Target: a MoaD/ThiS family protein from the TACK group.

Target sequence: MEGGGLRVKVVLASIYREAAGVKELDLNLPEGATLRDLLLKLAELYGGPFTRLMAEDGSISRDALLFVNGMSLRDASSKLKEGDFVFIASENVEAEASFIKNK

Starting minibinder: DEEIKEKFKEANQEIMFLMADFLDKILESGFKREEYREIIREAYEKAEEIFEKYREYFEDDEEYSEAFKKTFYALINVIKKHEDLAKERENQ

A model of the two together, with the target as the first chain:
């Protein structure tokens, strides 16, 4: 009886919802997956602003609102758990609105 | 024990969905002053409703009460940031 992975629910708002075209989605990730793995997966799936959400050094954009289970989480190496609820939005919606309209 | 844990998940989800709704409405508003003010007023009202709905479940547990308040004030700070931005635009 082995859980070979974990499922998380991702809720998107602002520019990230616009880029993905969905308000929420369920993702399956490998067991042991980190926040970094989740953010890289979203960038692979949707591109656009997701590719700028996390820098190469692992730092998360200062404009990003990133919560796991209602608590702010900005350490990309943090492990996720089965059933985690992840919220992603940009606090700077005015600046991001130009990006959405040019799409 | 299980009830407080479930209420905590519910409260956090309600707060996050309100934050999402608020940000989406601000984006959709085209940043017009009258729409901004109404969106902000409504967001504060709904935030207060969430706080009142859930606070009694946590008031006897210091760790949950602190965690709930941290999440709640994260929402309030987002609303306030946009309120301050709206006031700056009105002064231009």
């Amino acid at each position: 009886m082995e859980g070979g992975g974990l499922r998380v629910k991702v809720v998107l708002a602002s520019i990230y919802r616009e880029a993905a075209g969905v308000k929420e989605l369920d993702l399956n990730l490998p067991e042991g997956a980190t926040l970094r793995d989740l953010l890289l997966k979203l960038a692979e799936l949707y591109g656009g602003p997701f590719t700028r959400l996390m820098a190469e050094d692992g730092s998360i954009s200062r404009d990003a609102l990133l919560f796991v289970n209602g608590m702010s989480l900005r350490d990309a190496s943090s492990k996720l758990k089965e059933g985690d609820f992840v919220f992603i939005a940009s606090e700077n919606v005015e600046a991001e609105a130009s990006f959405i309209k040019n799409k | 024990d299980e009830e407080i844990k479930e209420k905590f998940k519910e409260a956090n989800q309600e707060i996050m969905f309100l934050m999402a709704d608020f940000l989406d409405k601000i984006l959709e508003s085209g940043f017009k002053r009258e729409e901004y003010r109404e969106i902000i007023r409504e967001a504060y009202e709904k935030a207060e409703e969430i706080f009142e709905k859930y606070r009694e479940y946590f008031e006897d547990d210091e760790e949950y009460s602190e965690a709930f308040k941290k999440t709640f004030y994260a929402l309030i700070n987002v609303i306030k940031k946009h309120e301050d931005l709206a006031k700056e635009r009105e002064n231009q």

Every structure and outcome here comes from computation, and no affinity has been measured.

## Candidate 1

The binder swap L27→I leaves predicted affinity essentially unchanged. On helix 1, leucine rests against target S14, A97 and I100; isoleucine keeps these neighbours and adds V93. Either greasy side chain seems to serve, and the starting design remains the incumbent.

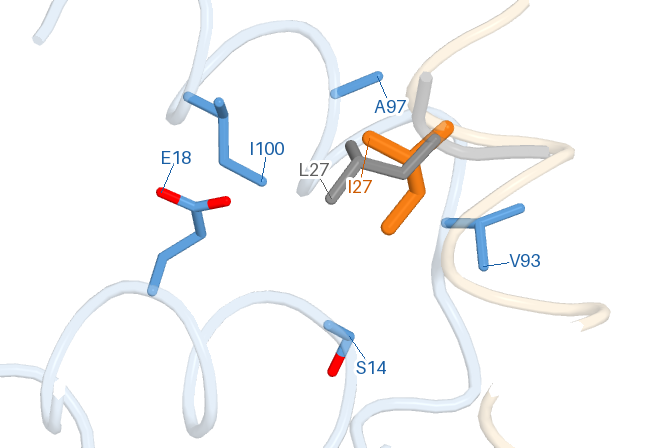
L27→I near target S14, V93, A97 and I100, with the old side chain gray, the new one orange and target residues blue. Throughout, dashed lines are the polar contacts of just the one model drawn; the description keeps to bonds found in a majority of the models.

## Candidate 2

With N12→D, M16→F and F31→L, predicted affinity falls. On helix 1, position 12 shifts its backbone hydrogen bond from target N69 to G70, and F16 keeps target F67 and F87 but loses F85. In the following loop, F31 covers target V93, E94 and A97, whereas the smaller leucine only grazes E94. Thinner packing may explain the loss, though no swap is isolated.

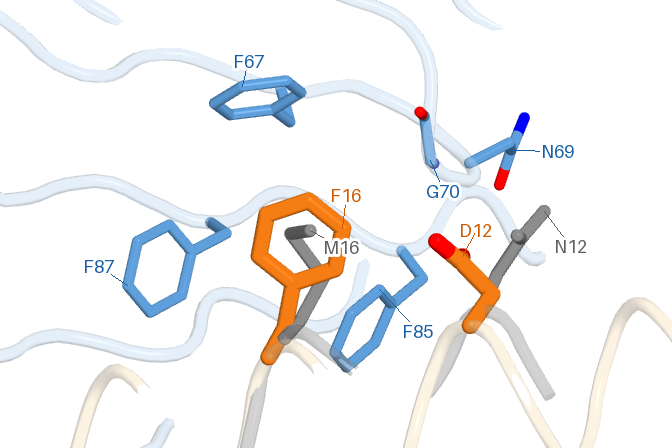
M16→F and N12→D beside target F67, N69, G70, F85 and F87.

## Candidate 3

D24→L, F31→Y and R89→H bring a large predicted loss. D24 on helix 1 hydrogen-bonds to the target's S14 backbone and forms a salt bridge with its R17; leucine can do neither. Y31 retains only target V93, and H89 on helix 3 gives up the salt bridge to target E94. Stripping out these polar links is a plausible cause.

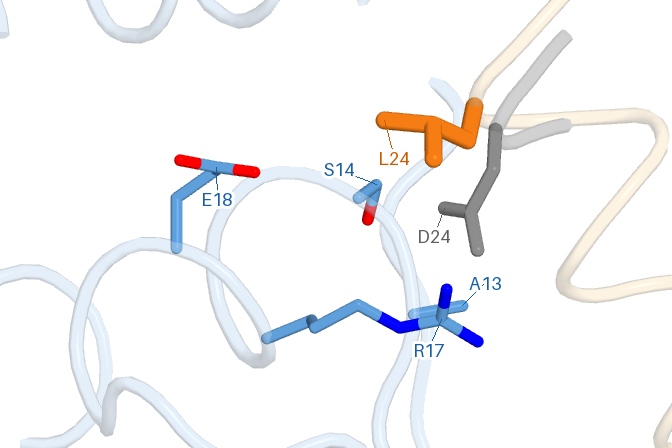
D24→L with target A13, S14, R17 and E18.

## Candidate 4

Combining L23→E, L27→R and H82→F makes the design far less likely to bind, by the model. No reliable placement emerges, so only the old contacts offer clues. Both leucines meet nonpolar target residues (V93 for L23, A97 and I100 for L27), where charges may be unwelcome. Phenylalanine also cannot replace the histidine side chain as a hydrogen-bond partner for the target's E91 backbone.

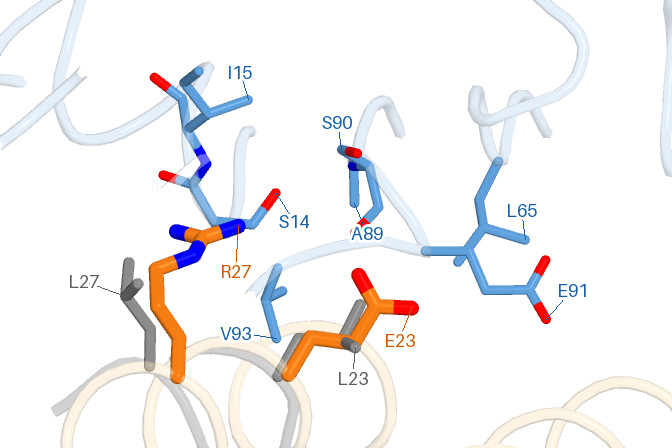
L27→R and L23→E, overlaid on the incumbent's pose, near target S14, I15, L65 and V93.

## Candidate 5

Predicted affinity falls steeply with D24→T, K81→L and R89→N. T24 still hydrogen-bonds to target R17 but lacks the charge pairing and the bond to S14. On helix 3, L81 leaves target E91 for N92, and N89 lets go of target E94. Each swap removes a salt bridge, which suggests that complementary charge matters here.

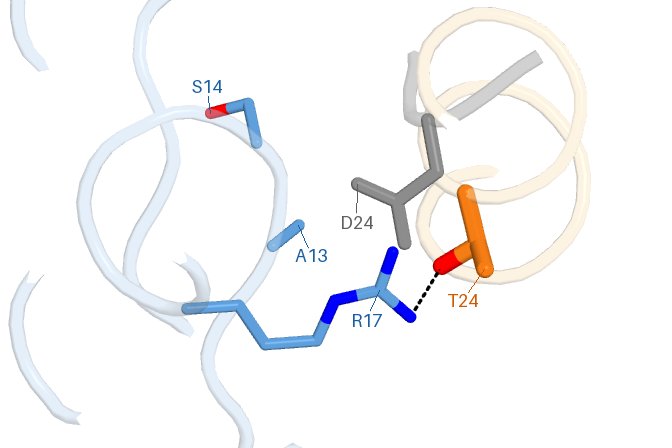
D24→T next to target A13, S14 and R17.

## Candidate 6

L27→R, F31→Y and A74→W give a predicted loss. R27 keeps target S14 but not A97 or I100, and Y31 makes no lasting contact. W74 on helix 3 reaches target L65 as well as F67, yet the binder shifts, parting its M19 from target F67 and its A20 from target F87. The new packing apparently does not offset what is lost.

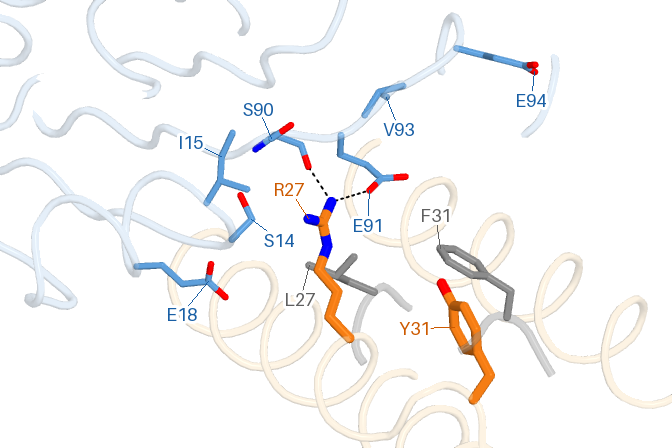
L27→R and F31→Y among target S14, I15, E18, V93 and E94.

## Candidate 7

With M16→L, A74→I and H82→Q, predicted affinity rises. L16 holds target F67 and F87 while releasing F85, and I74 sets a larger hydrophobic group against F67. Q82 preserves the hydrogen bond to the target's E91 backbone but no longer touches V93. Elsewhere, binder F8 gains target M71 and binder T71 gains target F67, while contacts with target N69 and V11 drop away. A closer fit around F67 may be responsible, but the swaps cannot be credited separately. This candidate becomes the incumbent.

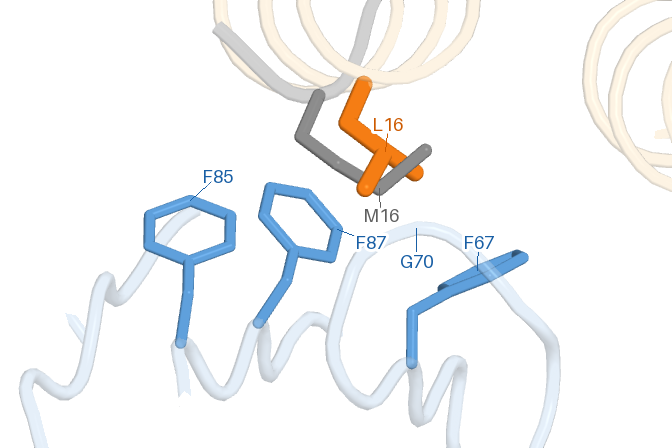
M16→L beside target F67, G70, F85 and F87.

## Candidate 8

N12→S yields a predicted gain. Both side chains sit against target G70, but binder F8 now reaches G70 too, and binder K81 regains its salt bridge to target E91. The smaller serine may let helix 1 settle more comfortably against the target's glycine-containing loop. S12 is carried forward.

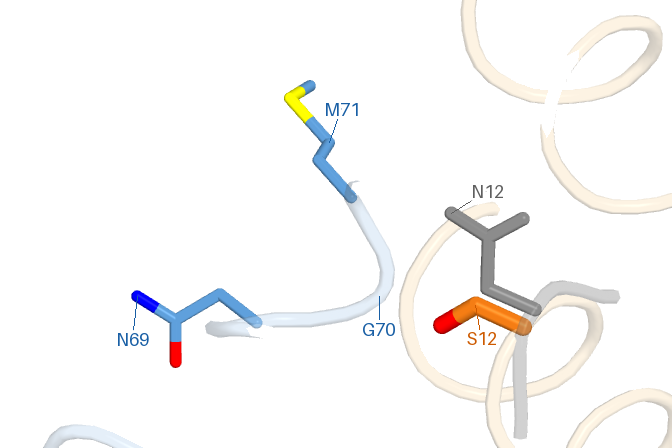
N12→S by target N69, G70 and M71.

## Candidate 9

After Y36→K, E63→Y and K81→R, the design is more likely to bind, by the model. Y63 on helix 3 leans on target M71, whereas the glutamate has no stable partner; aromatic rings often pair well with methionine. R81 maintains the salt bridge to target E91. K36 on helix 2 gives up a faint touch on target E94, which binder F31 also loses. The tyrosine contact is an appealing explanation, though it is not tested alone. All three swaps enter the incumbent.

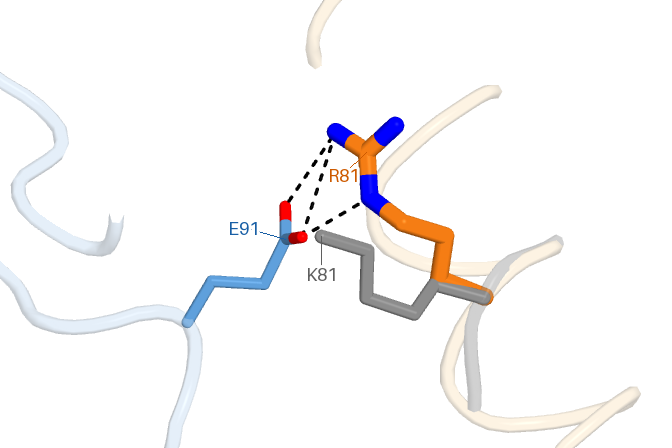
K81→R with target E91.

## Candidate 10

E14→D, T71→N and K87→I lower predicted affinity. Binder positions 14 and 87 have no steady partner before or after. N71 on helix 3 keeps the hydrogen bond to the target's G70 backbone but loses threonine's contact with target F67, and binder F17 slips off target F85. The loss cannot be pinned on one swap.

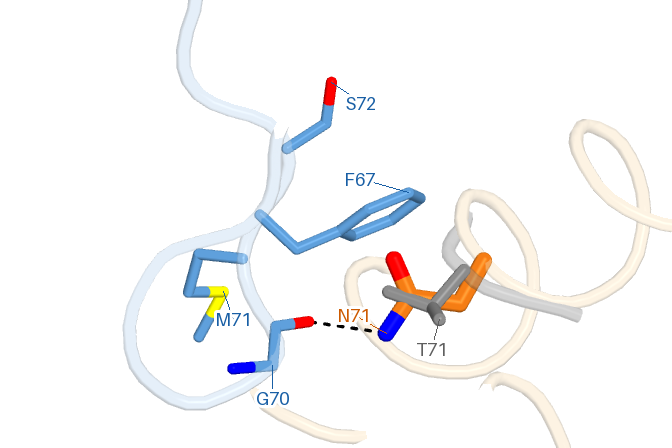
T71→N near target F67, G70, M71 and S72.

## Candidate 11

E6→K, E49→K and T71→N produce a predicted loss. Neither charge reversal, on helices 1 and 2, involves a target contact. This time N71 keeps both target F67 and the G70 bond, so the contacts do not explain the result. Since Candidate 10 shares this swap, threonine may be preferable here, although the accompanying swaps could matter in both.

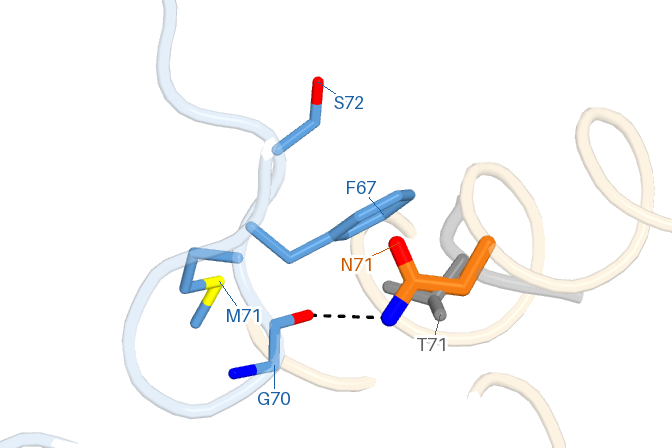
T71→N alongside target F67, G70, M71 and S72.

## Candidate 12

With F8→M, S12→Q and D24→W, predicted affinity falls sharply. The model cannot place this binder with confidence. The swaps remove the ring lying on target G70 and M71, enlarge the small residue beside G70, and replace the aspartate linked to target S14 and R17 with a bulky neutral group. Any of these could contribute.

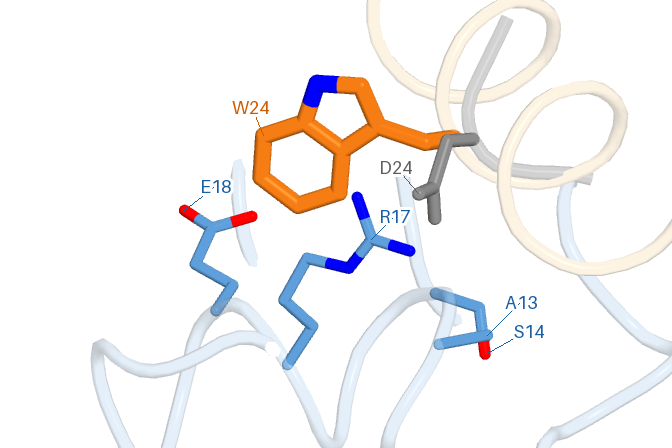
D24→W with target A13, S14, R17 and E18.

## Candidate 13

F51→Y makes no appreciable difference to predicted affinity. Neither ring at this helix 2 position engages the target, so the added hydroxyl presumably has little to affect. The incumbent keeps F51.

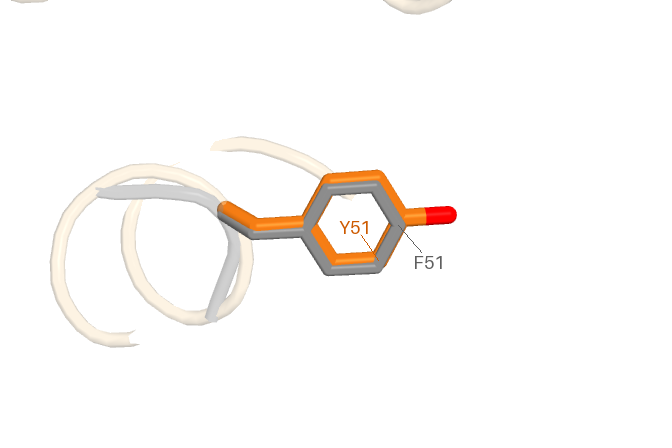
F51→Y, with no target residue near enough to draw.

## Candidate 14

Predicted affinity holds about level with E28→D. In the incumbent, E28 on helix 1 no longer has a steady partner, while D28 forms a salt bridge with target R17. Binder D24 already pairs with that arginine, so another acid may add little. The swap is not kept.

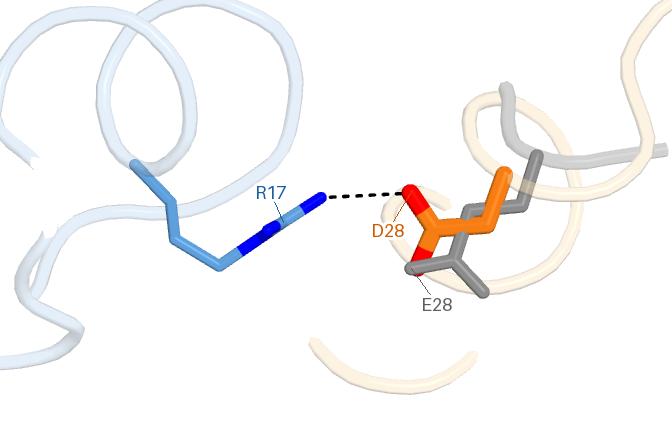
E28→D beside target R17.

## Candidate 15

F17→V, A20→V and R81→M cause a large predicted loss. V17 does not reach target F85, and M81 touches target E91 without pairing with its charge. V20 adds target A13 to its F87 contact, but binder M19 loses F87 and binder D24 loses its bond to target S14. Crowding at position 20 may compound the missing ring and charge.

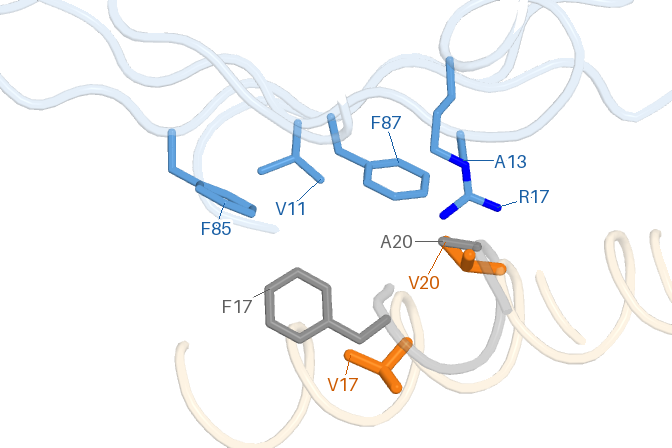
A20→V and F17→V among target V11, A13, R17, F85 and F87.

## Candidate 16

L16→D, L23→Y and I74→M leave the design much less likely to bind, by the model. There is no trustworthy pose to inspect. Aspartate would put a charge against target F67 and F87, probably at a high cost in lost hydration. Tyrosine may crowd target V93, and flexible methionine may fit F67 less well than isoleucine.

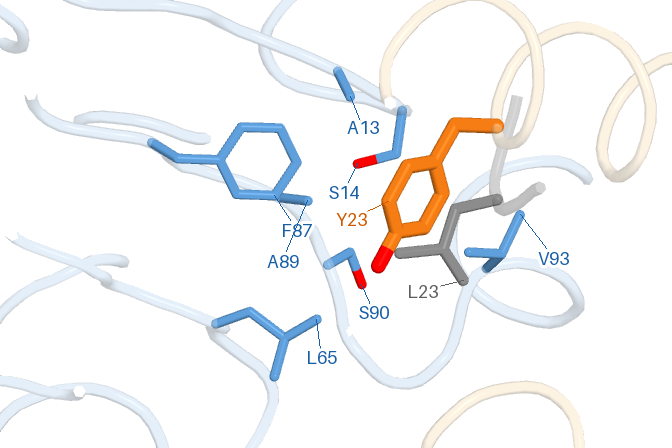
L23→Y near target S14, L65, F87 and V93.

## What the predictions favor

The best design overall is Candidate 9, with a large predicted gain over the start. It carries N12→S, M16→L, Y36→K, E63→Y, A74→I, K81→R and H82→Q, and its interface is modelled with confidence.

Final sequence: DEEIKEKFKEASQEILFLMADFLDKILESGFKREEKREIIREAYEKAEEIFEKYREYFEDDEYYSEAFKKTFYILINVIKRQEDLAKERENQ

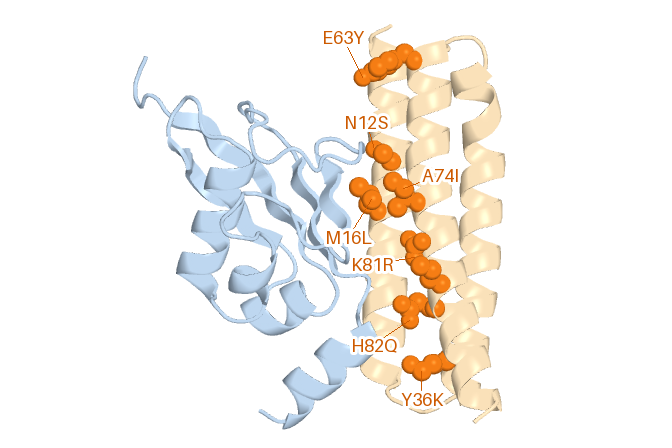
The final complex, with the target pale blue, the binder pale orange and side chains that differ from the start as orange spheres.

The predictions favor a hydrophobic face on helices 1 and 3. Binder L16, F17, M19, A20 and I74 cover the target's F67, F85 and F87, while binder V78 meets target L65 and binder L23, I26 and L27 gather around target V93. At the target's G70–M71 loop, the favored arrangement is a small serine at binder position 12, aromatic rings at 8 and 63, and a hydrogen-bonding threonine at 71. Of the retained swaps, only the serine shows its benefit in isolation.

Around this core, the predictions favor matched polar groups: binder D24 for target S14 and R17, a positive charge at 81 and a hydrogen-bond donor at 82 for target E91, and binder R89 for target E94. Judging from combined swaps, they disfavor removing those charges, placing charge at 16, 23 or 27, and putting asparagine at 71. Larger side chains and extra salt bridges are no guarantee of a predicted gain, especially when existing contacts are displaced.